Target, desulfoferrodoxin from Sporomusaceae: MNFYQCEDCGNIAGLITDNGGKLTCCDKQMAKLEANVMEGSKEKHIPVAVKEDDMLKVSVGASPHKMLPEHYTYWVAVTTEDRDEFVYLKPGMVPEATFPYLGKGTVYAYCNVHGLWKSEI
Starting antibody Fv, heavy chain then light chain: VH: EVQLVESGGGLVQPGGSLRLSCAASGFTVSYFYIHWVRQAPGKGLEWVAYIHPNEDLTSYADSVKGRFTISADTSKNTAYLQMNSLRAEDTAVYYCARTGSPPGTENNPMPGNTLAYWGQGTLVTVSS VL: DIQMTQSPSSLSASVGDRVTITCRASQSDDDELAWYQQKPGKAPKLLIYSASRLLSGVPSRFSGSRSGTDFTLTISSLQPEDFATYYCQQSESLPWTFGQGTKVEIK

Modelled complex:
Amino acid sequence: MNFYQCEDCGNIAGLITDNGGKLTCCDKQMAKLEANVMEGSKEKHIPVAVKEDDMLKVSVGASPHKMLPEHYTYWVAVTTEDRDEFVYLKPGMVPEATFPYLGKGTVYAYCNVHGLWKSEI
Amino acid sequence: EVQLVESGGGLVQPGGSLRLSCAASGFTVSYFYIHWVRQAPGKGLEWVAYIHPNEDLTSYADSVKGRFTISADTSKNTAYLQMNSLRAEDTAVYYCARTGSPPGTENNPMPGNTLAYWGQGTLVTVSS
Amino acid sequence: DIQMTQSPSSLSASVGDRVTITCRASQSDDDELAWYQQKPGKAPKLLIYSASRLLSGVPSRFSGSRSGTDFTLTISSLQPEDFATYYCQQSESLPWTFGQGTKVEIK
């Protein structure tokens, strides 16, 4: 799934069906979010997914990410062939999310300071 | 063009009050972290407070907590710092500053906790 | 709170000199450190973010580096417009804290 963000208001859009058209927000073309390109602690940002029975347990990351009001993981997503699911987090929560295991896919985590991060499952 | 203009500084007696304004242009103030940083004459920089209007977030340095209140008025695109119970050690030039654009886009590799844009400052003098 | 110890507090240099300024963080700091330049009567100006990344438009004579808790700003060949006060700032933990500043003066 491709994600785009408004550089003014910060709105994030994920394209469910992508026909290559331009996305605009605040009278500007939205900028593509690039995963895994920010400098910073990869061990705190790249999501780690572990299959447990029929569930996928996701942690952000191998070392727990901060969950402070000014610096936290906003959301975790799993995208597969059949389904895309989002879990929204708030300050003070444990930086973890649980999903049904649905096979091959991509796990994303978004941090308000360091942007988008991903790993494959 | 992103601009920040501070106003409202002046001379005030100890125990008095002032309200500083940070007028923003070129961006919508409610979408961003707006910070106040102060500098006493001949001294270094000290972080004071921030607000993120849309997230309903504020935080204050211990030195000003309970005396200062940060706020924003979206209709005027302006942030404010209400300073009460002023002390001599609050004498400083007060800057407002904004972080860069949302991080990790193809156009912005900068982390979201970096102060990229600053106003020119407004002087507050607390003296008998 | 994270304390930033900046040295030297001042230095005198000539145009063309190599200048080095150091900040030490009191606690383990990741790469969440910035360097600012401030001229008299002016607001601080961002030079370097993430310890070593130059802001677009900043001359390549400026560089930043990190070794553990020690952070360094280097000006490879000082120019007349570089005479200013320089500050480091950590943004890993609130309250955000600045070094005490280094005044770079003409010799």

Desulfoferrodoxin is an iron protein that helps certain anaerobic bacteria dispose of superoxide. Binder residues carry the prefix H: or L: and were numbered sequentially along each chain; target residues have no prefix. The structures and the outcomes below were all computed by a prediction model, not measured, and may not match real binding.

The site was a patch of loops and strand edges: Gln5 to Gly10, Met30 to Glu34, Val37 to Ser41, Lys66 to Glu70, and Asn112 to Gly115. It mixed acidic residues (Glu7, Asp8, Glu34, Glu39, Glu70), lysines (Lys32, Lys66) and small nonpolar surfaces. In the starting model, CDR-H3 ran through the middle, with H:Gly104 pairing backbone to backbone with Glu34 and H:Gly112 doing the same with Val113. CDR-H1 lay over Asp8 and Cys9, CDR-H2 reached Pro69 and Glu70, and the light chain covered Glu39, Lys66 and His114. This design was the first template.

Round 1 combined H:Phe32Tyr, H:Tyr50Leu and H:Pro103Gly. In the template, H:Phe32 in CDR-H1 packed against Asp8, H:Tyr50 in CDR-H2 against Glu70, and H:Pro103 in CDR-H3 against Val113. The variant scored below the template, which was kept. H:Tyr32 gained a hydrogen bond to the backbone of Glu7, but H:Leu50 held no steady contact and H:Gly103 made only marginal ones. L:Asp30 also lost its hydrogen bond to Ser41. The likely reason is lost contact surface, since glycine has no side chain and leucine no aromatic ring.

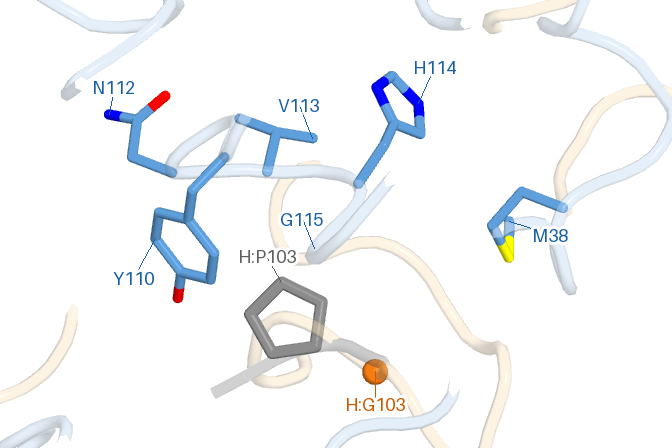
H:Pro103Gly in CDR-H3, old side chain gray and new residue orange, near Met38, Tyr110, Asn112, Val113, His114 and Gly115 of the target in blue. Dashes in these pictures mark polar contacts in a single prediction; the text counts only contacts that most of the models share.

Round 2 brought H:Glu55Asp, H:Leu57Asn and H:Gly104Leu. H:Glu55 in CDR-H2 had only grazed Tyr74, its neighbor H:Leu57 had rested on Pro69, and H:Gly104 had paired with the Glu34 backbone. Predicted affinity was essentially unchanged, so the template stayed. H:Asn57 hydrogen-bonded to the backbone of Pro69, and H:Leu104 kept the backbone pairing while packing against Gln5, Glu7, Ala31 and Leu33. The whole pose shifted, however: CDR-H1 gained contacts with Gln5, Asp8 and Cys9, while H:Thr105 came off Ala31 and H:Pro111 off Met38. Gains and losses may simply have offset each other.

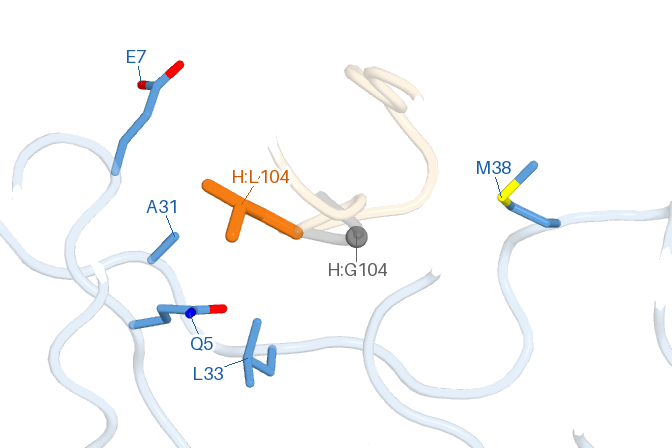
H:Gly104Leu in CDR-H3, with Gln5, Glu7, Ala31, Leu33 and Met38 of the target.

Round 3 returned to H:Phe32Tyr and added H:Gly112Leu and L:Leu94Met. H:Phe32 still lay on Asp8, H:Gly112 paired with the Val113 backbone, and L:Leu94 in CDR-L3 packed against Glu70. The score came out below the template, and nothing was carried forward. H:Tyr32 now hydrogen-bonded to the backbones of Glu7 and Asp8, H:Tyr50 gained a hydrogen bond to Glu70, and L:Met94 held the old contact. H:Leu112, though, lost the pairing with Val113 and leaned on Asn112 instead, while H:Pro111 left Met38. A bulky side chain in place of glycine probably disturbed that pairing.

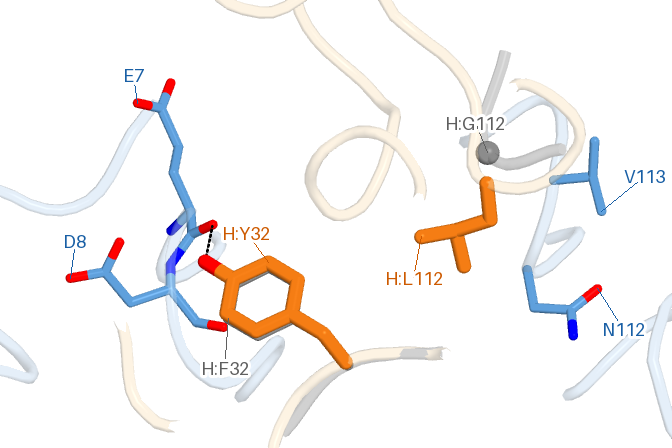
H:Phe32Tyr and H:Gly112Leu, with Glu7, Asp8, Asn112 and Val113 of the target.

Round 4 joined H:Glu55Lys, L:Asp29Ile and L:Ser93Asp. H:Glu55 barely met Tyr74, and neither L:Asp29 in CDR-L1 nor L:Ser93 in CDR-L3 had a steady contact. Predicted affinity rose, and all three mutations entered the template. H:Lys55 formed a hydrogen bond to Tyr74 and L:Asp93 a salt bridge with Lys66, while L:Ile29 still touched nothing steadily. H:Tyr50 and L:Glu32 also gained hydrogen bonds, to Glu70 and His114. Placing a negative charge beside Lys66 is a plausible contributor, although the three mutations were not separated.

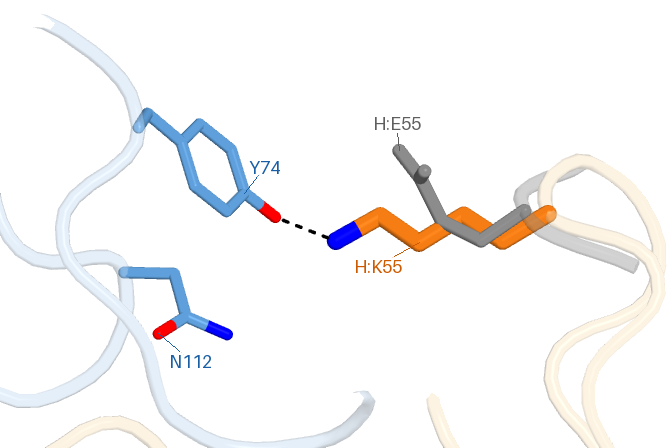
H:Glu55Lys in CDR-H2, with Tyr74 and Asn112 of the target.

Round 5 tested H:Leu57Gln, H:Gly104Asp and H:Asn108Lys on the new template. H:Leu57 covered Pro69, H:Gly104 paired with Glu34, and H:Asn108 in CDR-H3 had slight contact with Glu7 and Met38. The result scored below the template, which stood. H:Lys108 did make a salt bridge with Glu7, and H:Asp104 kept its backbone pairing, but H:Gln57 had little hold on Pro69. H:Pro102 lost its packing on Gln5 and Glu7, and H:Tyr50 its hydrogen bond to Glu70. One possible cause is the negative charge of H:Asp104 so near Glu34.

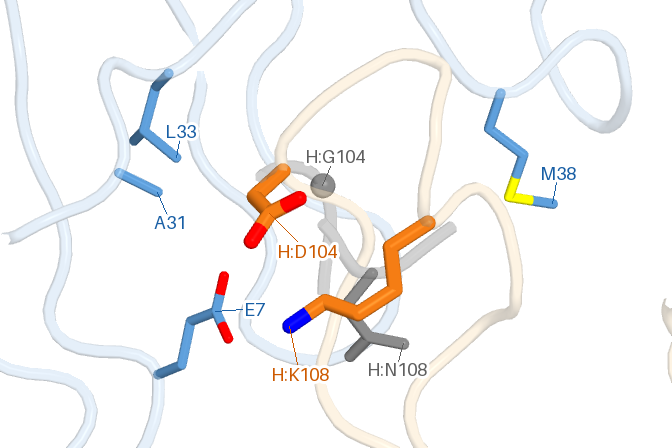
H:Gly104Asp and H:Asn108Lys in CDR-H3, with Glu7, Ala31, Leu33 and Met38 of the target.

Round 6 carried H:Phe32Glu, H:Pro109Tyr and H:Pro111Gln. H:Phe32 packed against Asp8, H:Pro109 skimmed Met38, and H:Pro111 lay on Met38. Predicted affinity fell steeply, and the template was retained. The model found no placement it could trust, so no new contacts can be read. H:Glu32 would have brought a negative charge to acidic Asp8, a likely part of the trouble, but the share of each mutation is unknown.

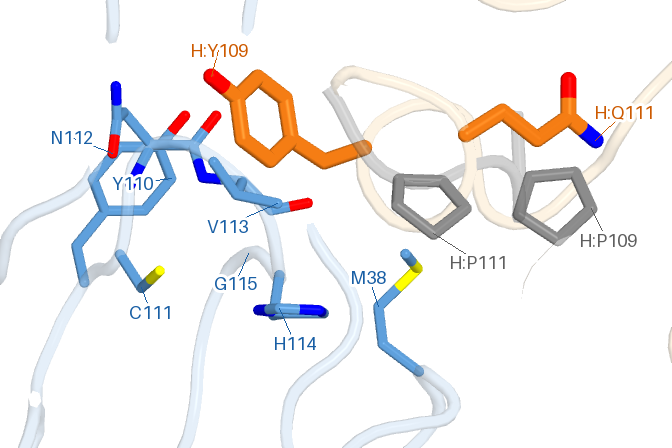
H:Pro109Tyr and H:Pro111Gln laid onto the earlier design's pose, with Met38, Tyr110, Cys111, Asn112, Val113, His114 and Gly115 of the target.

Round 7 paired H:Tyr31Ile with H:Pro103Glu. H:Tyr31 in CDR-H1 packed against Asp8 and Cys9, and H:Pro103 against Asn112 and Val113. This variant scored far below the template, which remained in place. Again the predicted pose was too uncertain to interpret. Isoleucine gives up the aromatic ring and glutamate sets a charge where proline had met Val113; either could have hurt.

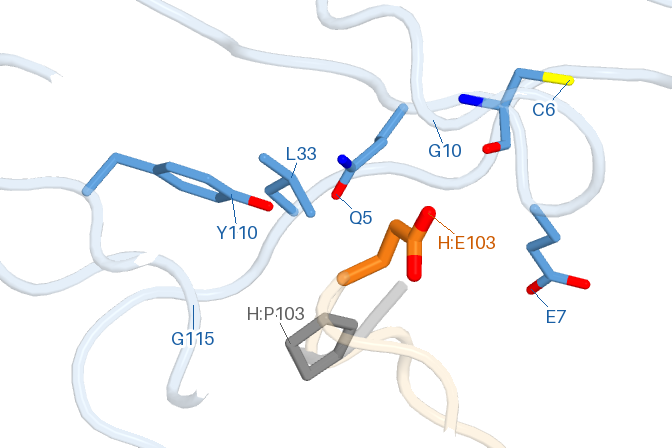
H:Pro103Glu in CDR-H3, with Gln5, Cys6, Glu7, Gly10, Leu33, Tyr110 and Gly115 of the target.

Round 8 changed two more CDR-H3 positions, with H:Pro109Val and H:Gly112Asp. H:Pro109 had a faint contact with Met38, and H:Gly112 held its backbone pairing with Val113. Predicted affinity dropped sharply, leaving the template as it was. No reliable pose emerged. As with leucine in round 3, a side chain at H:112 may not have suited the close pairing there, though H:Pro109Val could have contributed.

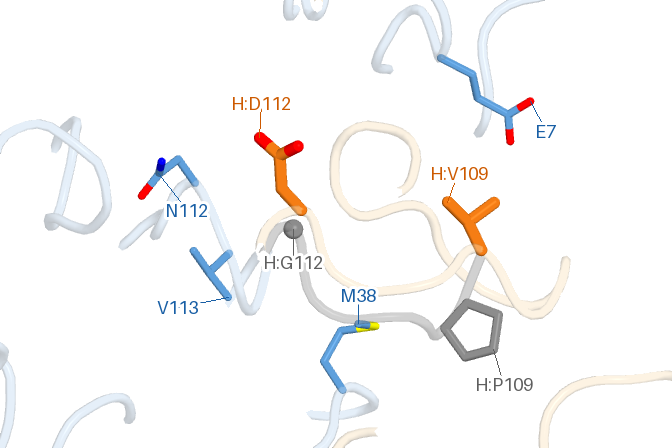
H:Gly112Asp and H:Pro109Val, with Glu7, Met38, Asn112 and Val113 of the target.

Round 9 consisted of H:Glu106Tyr, L:Glu32Thr and L:Glu92Gln. H:Glu106 in CDR-H3 paired backbone to backbone with Lys32, despite lying near the like charge of Glu34. L:Glu32 in CDR-L1 hydrogen-bonded to His114, and L:Glu92 in CDR-L3 held Lys66 through a backbone hydrogen bond and a salt bridge. The variant scored far below the template and was dropped. H:Tyr106 packed against Glu34 and Val37 but lost the Lys32 pairing, L:Thr32 had no steady contact, and L:Gln92 kept the backbone bond without the salt bridge. H:Thr105 also lost its hydrogen bond to Glu7. The combined loss of polar and charged contacts probably outweighed the new packing.

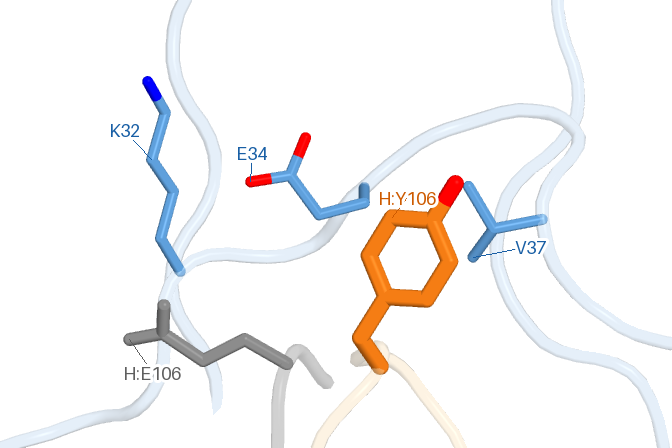
H:Glu106Tyr in CDR-H3, with Lys32, Glu34 and Val37 of the target.

Round 10 put together H:Tyr33Trp, H:Asp56Gly and L:Asp31Gln. H:Tyr33 in CDR-H1 packed against Glu70, H:Asp56 in CDR-H2 had no steady contact, and L:Asp31 in CDR-L1 sat close to Glu39, another negative charge. The score rose above the template, and all three mutations were adopted. H:Trp33 stayed on Glu70 and H:Gly56 remained free of contact. L:Gln31 hydrogen-bonded to the backbone of Glu39 and packed against Glu39 and Gly40. Removing the clash of like charges probably helped, although the round did not isolate it.

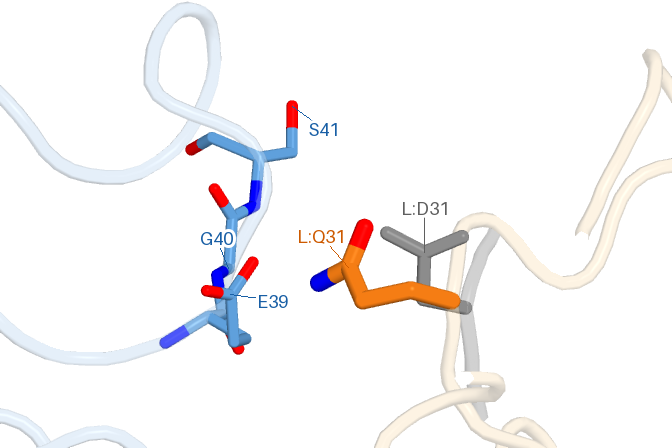
L:Asp31Gln in CDR-L1, with Glu39, Gly40 and Ser41 of the target.

Round 11 combined H:Asn107Ser and H:Met110Ile with L:Gln31Asp, which restored the earlier residue. H:Asn107 in CDR-H3 hydrogen-bonded to Glu7 and packed against it, H:Met110 grazed Met38, and L:Gln31 made the contacts just described. The score landed below the template, so L:Gln31 stayed. H:Ser107 kept only the hydrogen bond, H:Ile110 still grazed Met38, and L:Asp31 was back beside Glu39. H:Glu106 lost its pairing with Lys32, and L:Asp93 its salt bridge with Lys66. The renewed charge repulsion at Glu39 fits this result, but the other changes may share in it.

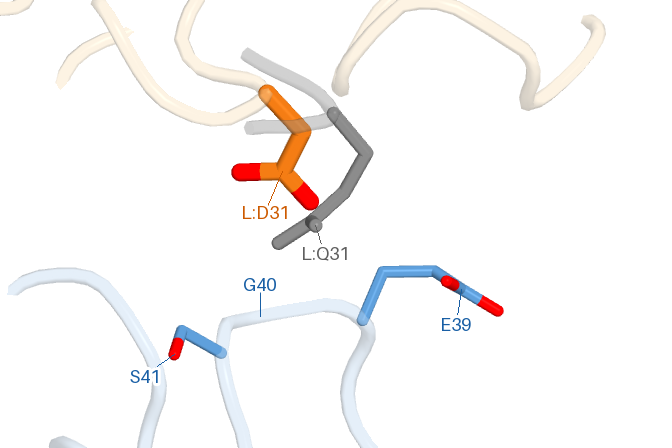
L:Gln31Asp in CDR-L1, with Glu39, Gly40 and Ser41 of the target.

Round 12 tried H:Asn113Val and L:Leu94Arg. H:Asn113 in CDR-H3 packed against Val113, and L:Leu94 against Glu70. Predicted affinity fell, and the template was unchanged. L:Arg94 formed a salt bridge with Glu70, and H:Val113 moved over to Glu70 as well. Meanwhile H:Leu57 left Pro69, H:Gly104 lost its pairing with Glu34, and H:Thr105 its hydrogen bond to Glu7. The new charge pair seemingly did not repay those losses.

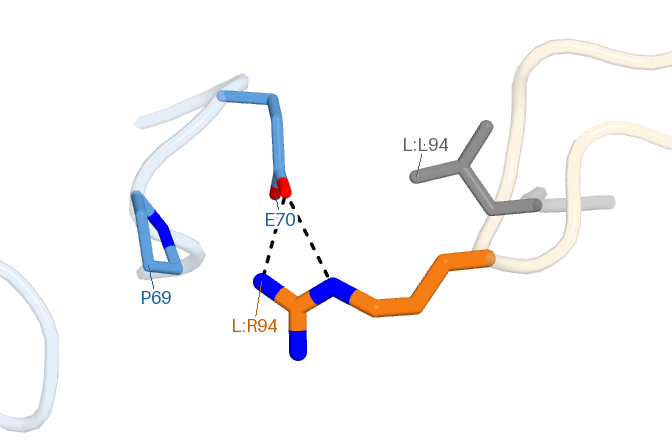
L:Leu94Arg in CDR-L3, with Pro69 and Glu70 of the target.

Round 13 featured H:Pro102His and H:Gly104Tyr, both in CDR-H3. H:Pro102 packed against Gln5, Glu7 and Gly10, and H:Gly104 paired with the Glu34 backbone. The score matched the template closely, and neither mutation was kept. H:His102 held the same three neighbors. H:Tyr104 gave up the pairing, packed against Met38, Asn112, Val113 and Gly115, and hydrogen-bonded to the backbone of Asn112. H:Thr105 lost its contacts with Glu7 and Ala31, so the large new surface may only have balanced what went missing.

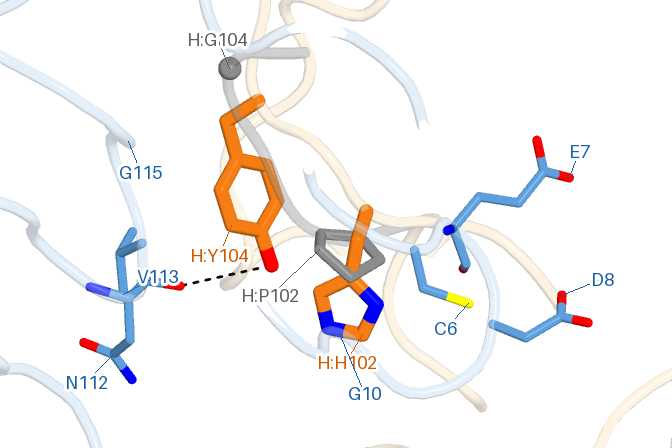
H:Gly104Tyr and H:Pro102His, with Cys6, Glu7, Asp8, Gly10, Asn112, Val113 and Gly115 of the target.

Round 14 introduced H:Ser30Arg in CDR-H1 and H:Gly100Pro in CDR-H3, at two positions with no steady target contact. The variant scored above the template, and both mutations were accepted. Neither new residue touched the target steadily. H:Glu106 now packed against Ala31, while H:Pro102 lost Gly10 and L:Gln31 lost its packing on Glu39. These small shifts do not explain the gain.

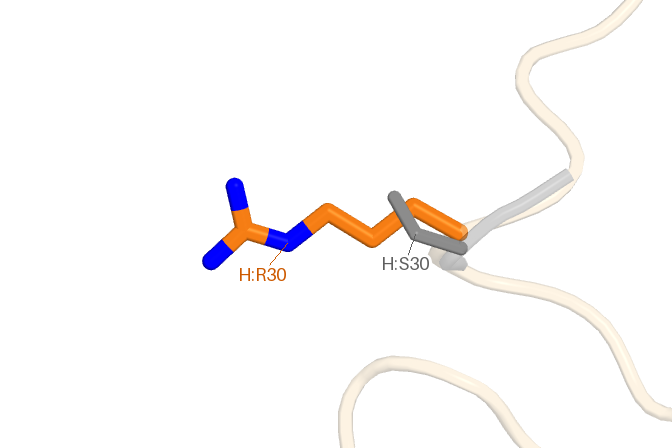
H:Ser30Arg in CDR-H1, with no target residue close enough to be drawn.

The round 14 design was the best overall, and it scored far above the starting antibody. It carried H:Ser30Arg, H:Tyr33Trp, H:Glu55Lys, H:Asp56Gly, H:Gly100Pro, L:Asp29Ile, L:Asp31Gln and L:Ser93Asp.

Final design, heavy chain then light chain: VH: EVQLVESGGGLVQPGGSLRLSCAASGFTVRYFWIHWVRQAPGKGLEWVAYIHPNKGLTSYADSVKGRFTISADTSKNTAYLQMNSLRAEDTAVYYCARTPSPPGTENNPMPGNTLAYWGQGTLVTVSS VL: DIQMTQSPSSLSASVGDRVTITCRASQSIDQELAWYQQKPGKAPKLLIYSASRLLSGVPSRFSGSRSGTDFTLTISSLQPEDFATYYCQQSEDLPWTFGQGTKVEIK

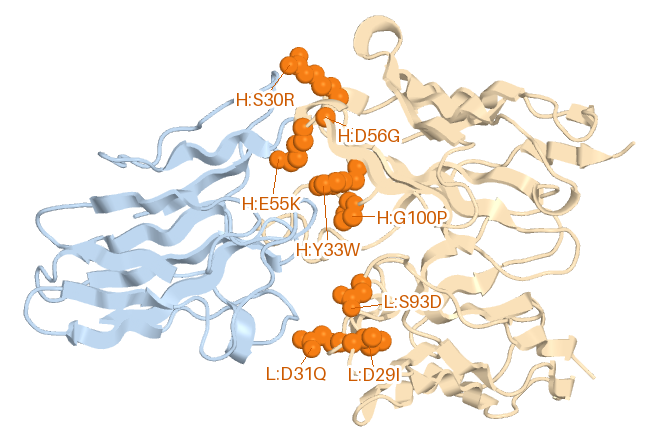
The whole final complex, target pale blue and binder pale orange, with the side chains that differ from the start as orange spheres.

For this target, the predictions favored a CDR-H3 that kept its close backbone pairings. Glycine at H:112 looked the safest choice beside Val113, since both rounds that replaced it scored lower. H:104 was more forgiving: leucine and tyrosine came out level, while aspartate, near Glu34, came in a losing round. Proline at H:103 was favored over glycine or glutamate, and H:109 and H:111 were best left as proline, though always on bundled evidence.

Around that core, the predictions favored aromatic residues at H:31, H:32, H:33 and H:50, facing Asp8, Cys9 and Glu70. At H:32, phenylalanine was preferred to tyrosine and especially to glutamate. Lysine at H:55 suited Tyr74. On the light chain, acidic residues at L:92 and L:93 suited Lys66, whereas L:31, next to Glu39, called for a neutral polar side chain such as glutamine. The main things to avoid were acidic side chains near Asp8, Glu34 or Glu39, and new charge pairs bought at the cost of established contacts. Most mutations were tested in groups, so these remain tendencies in the predictions, not proven rules.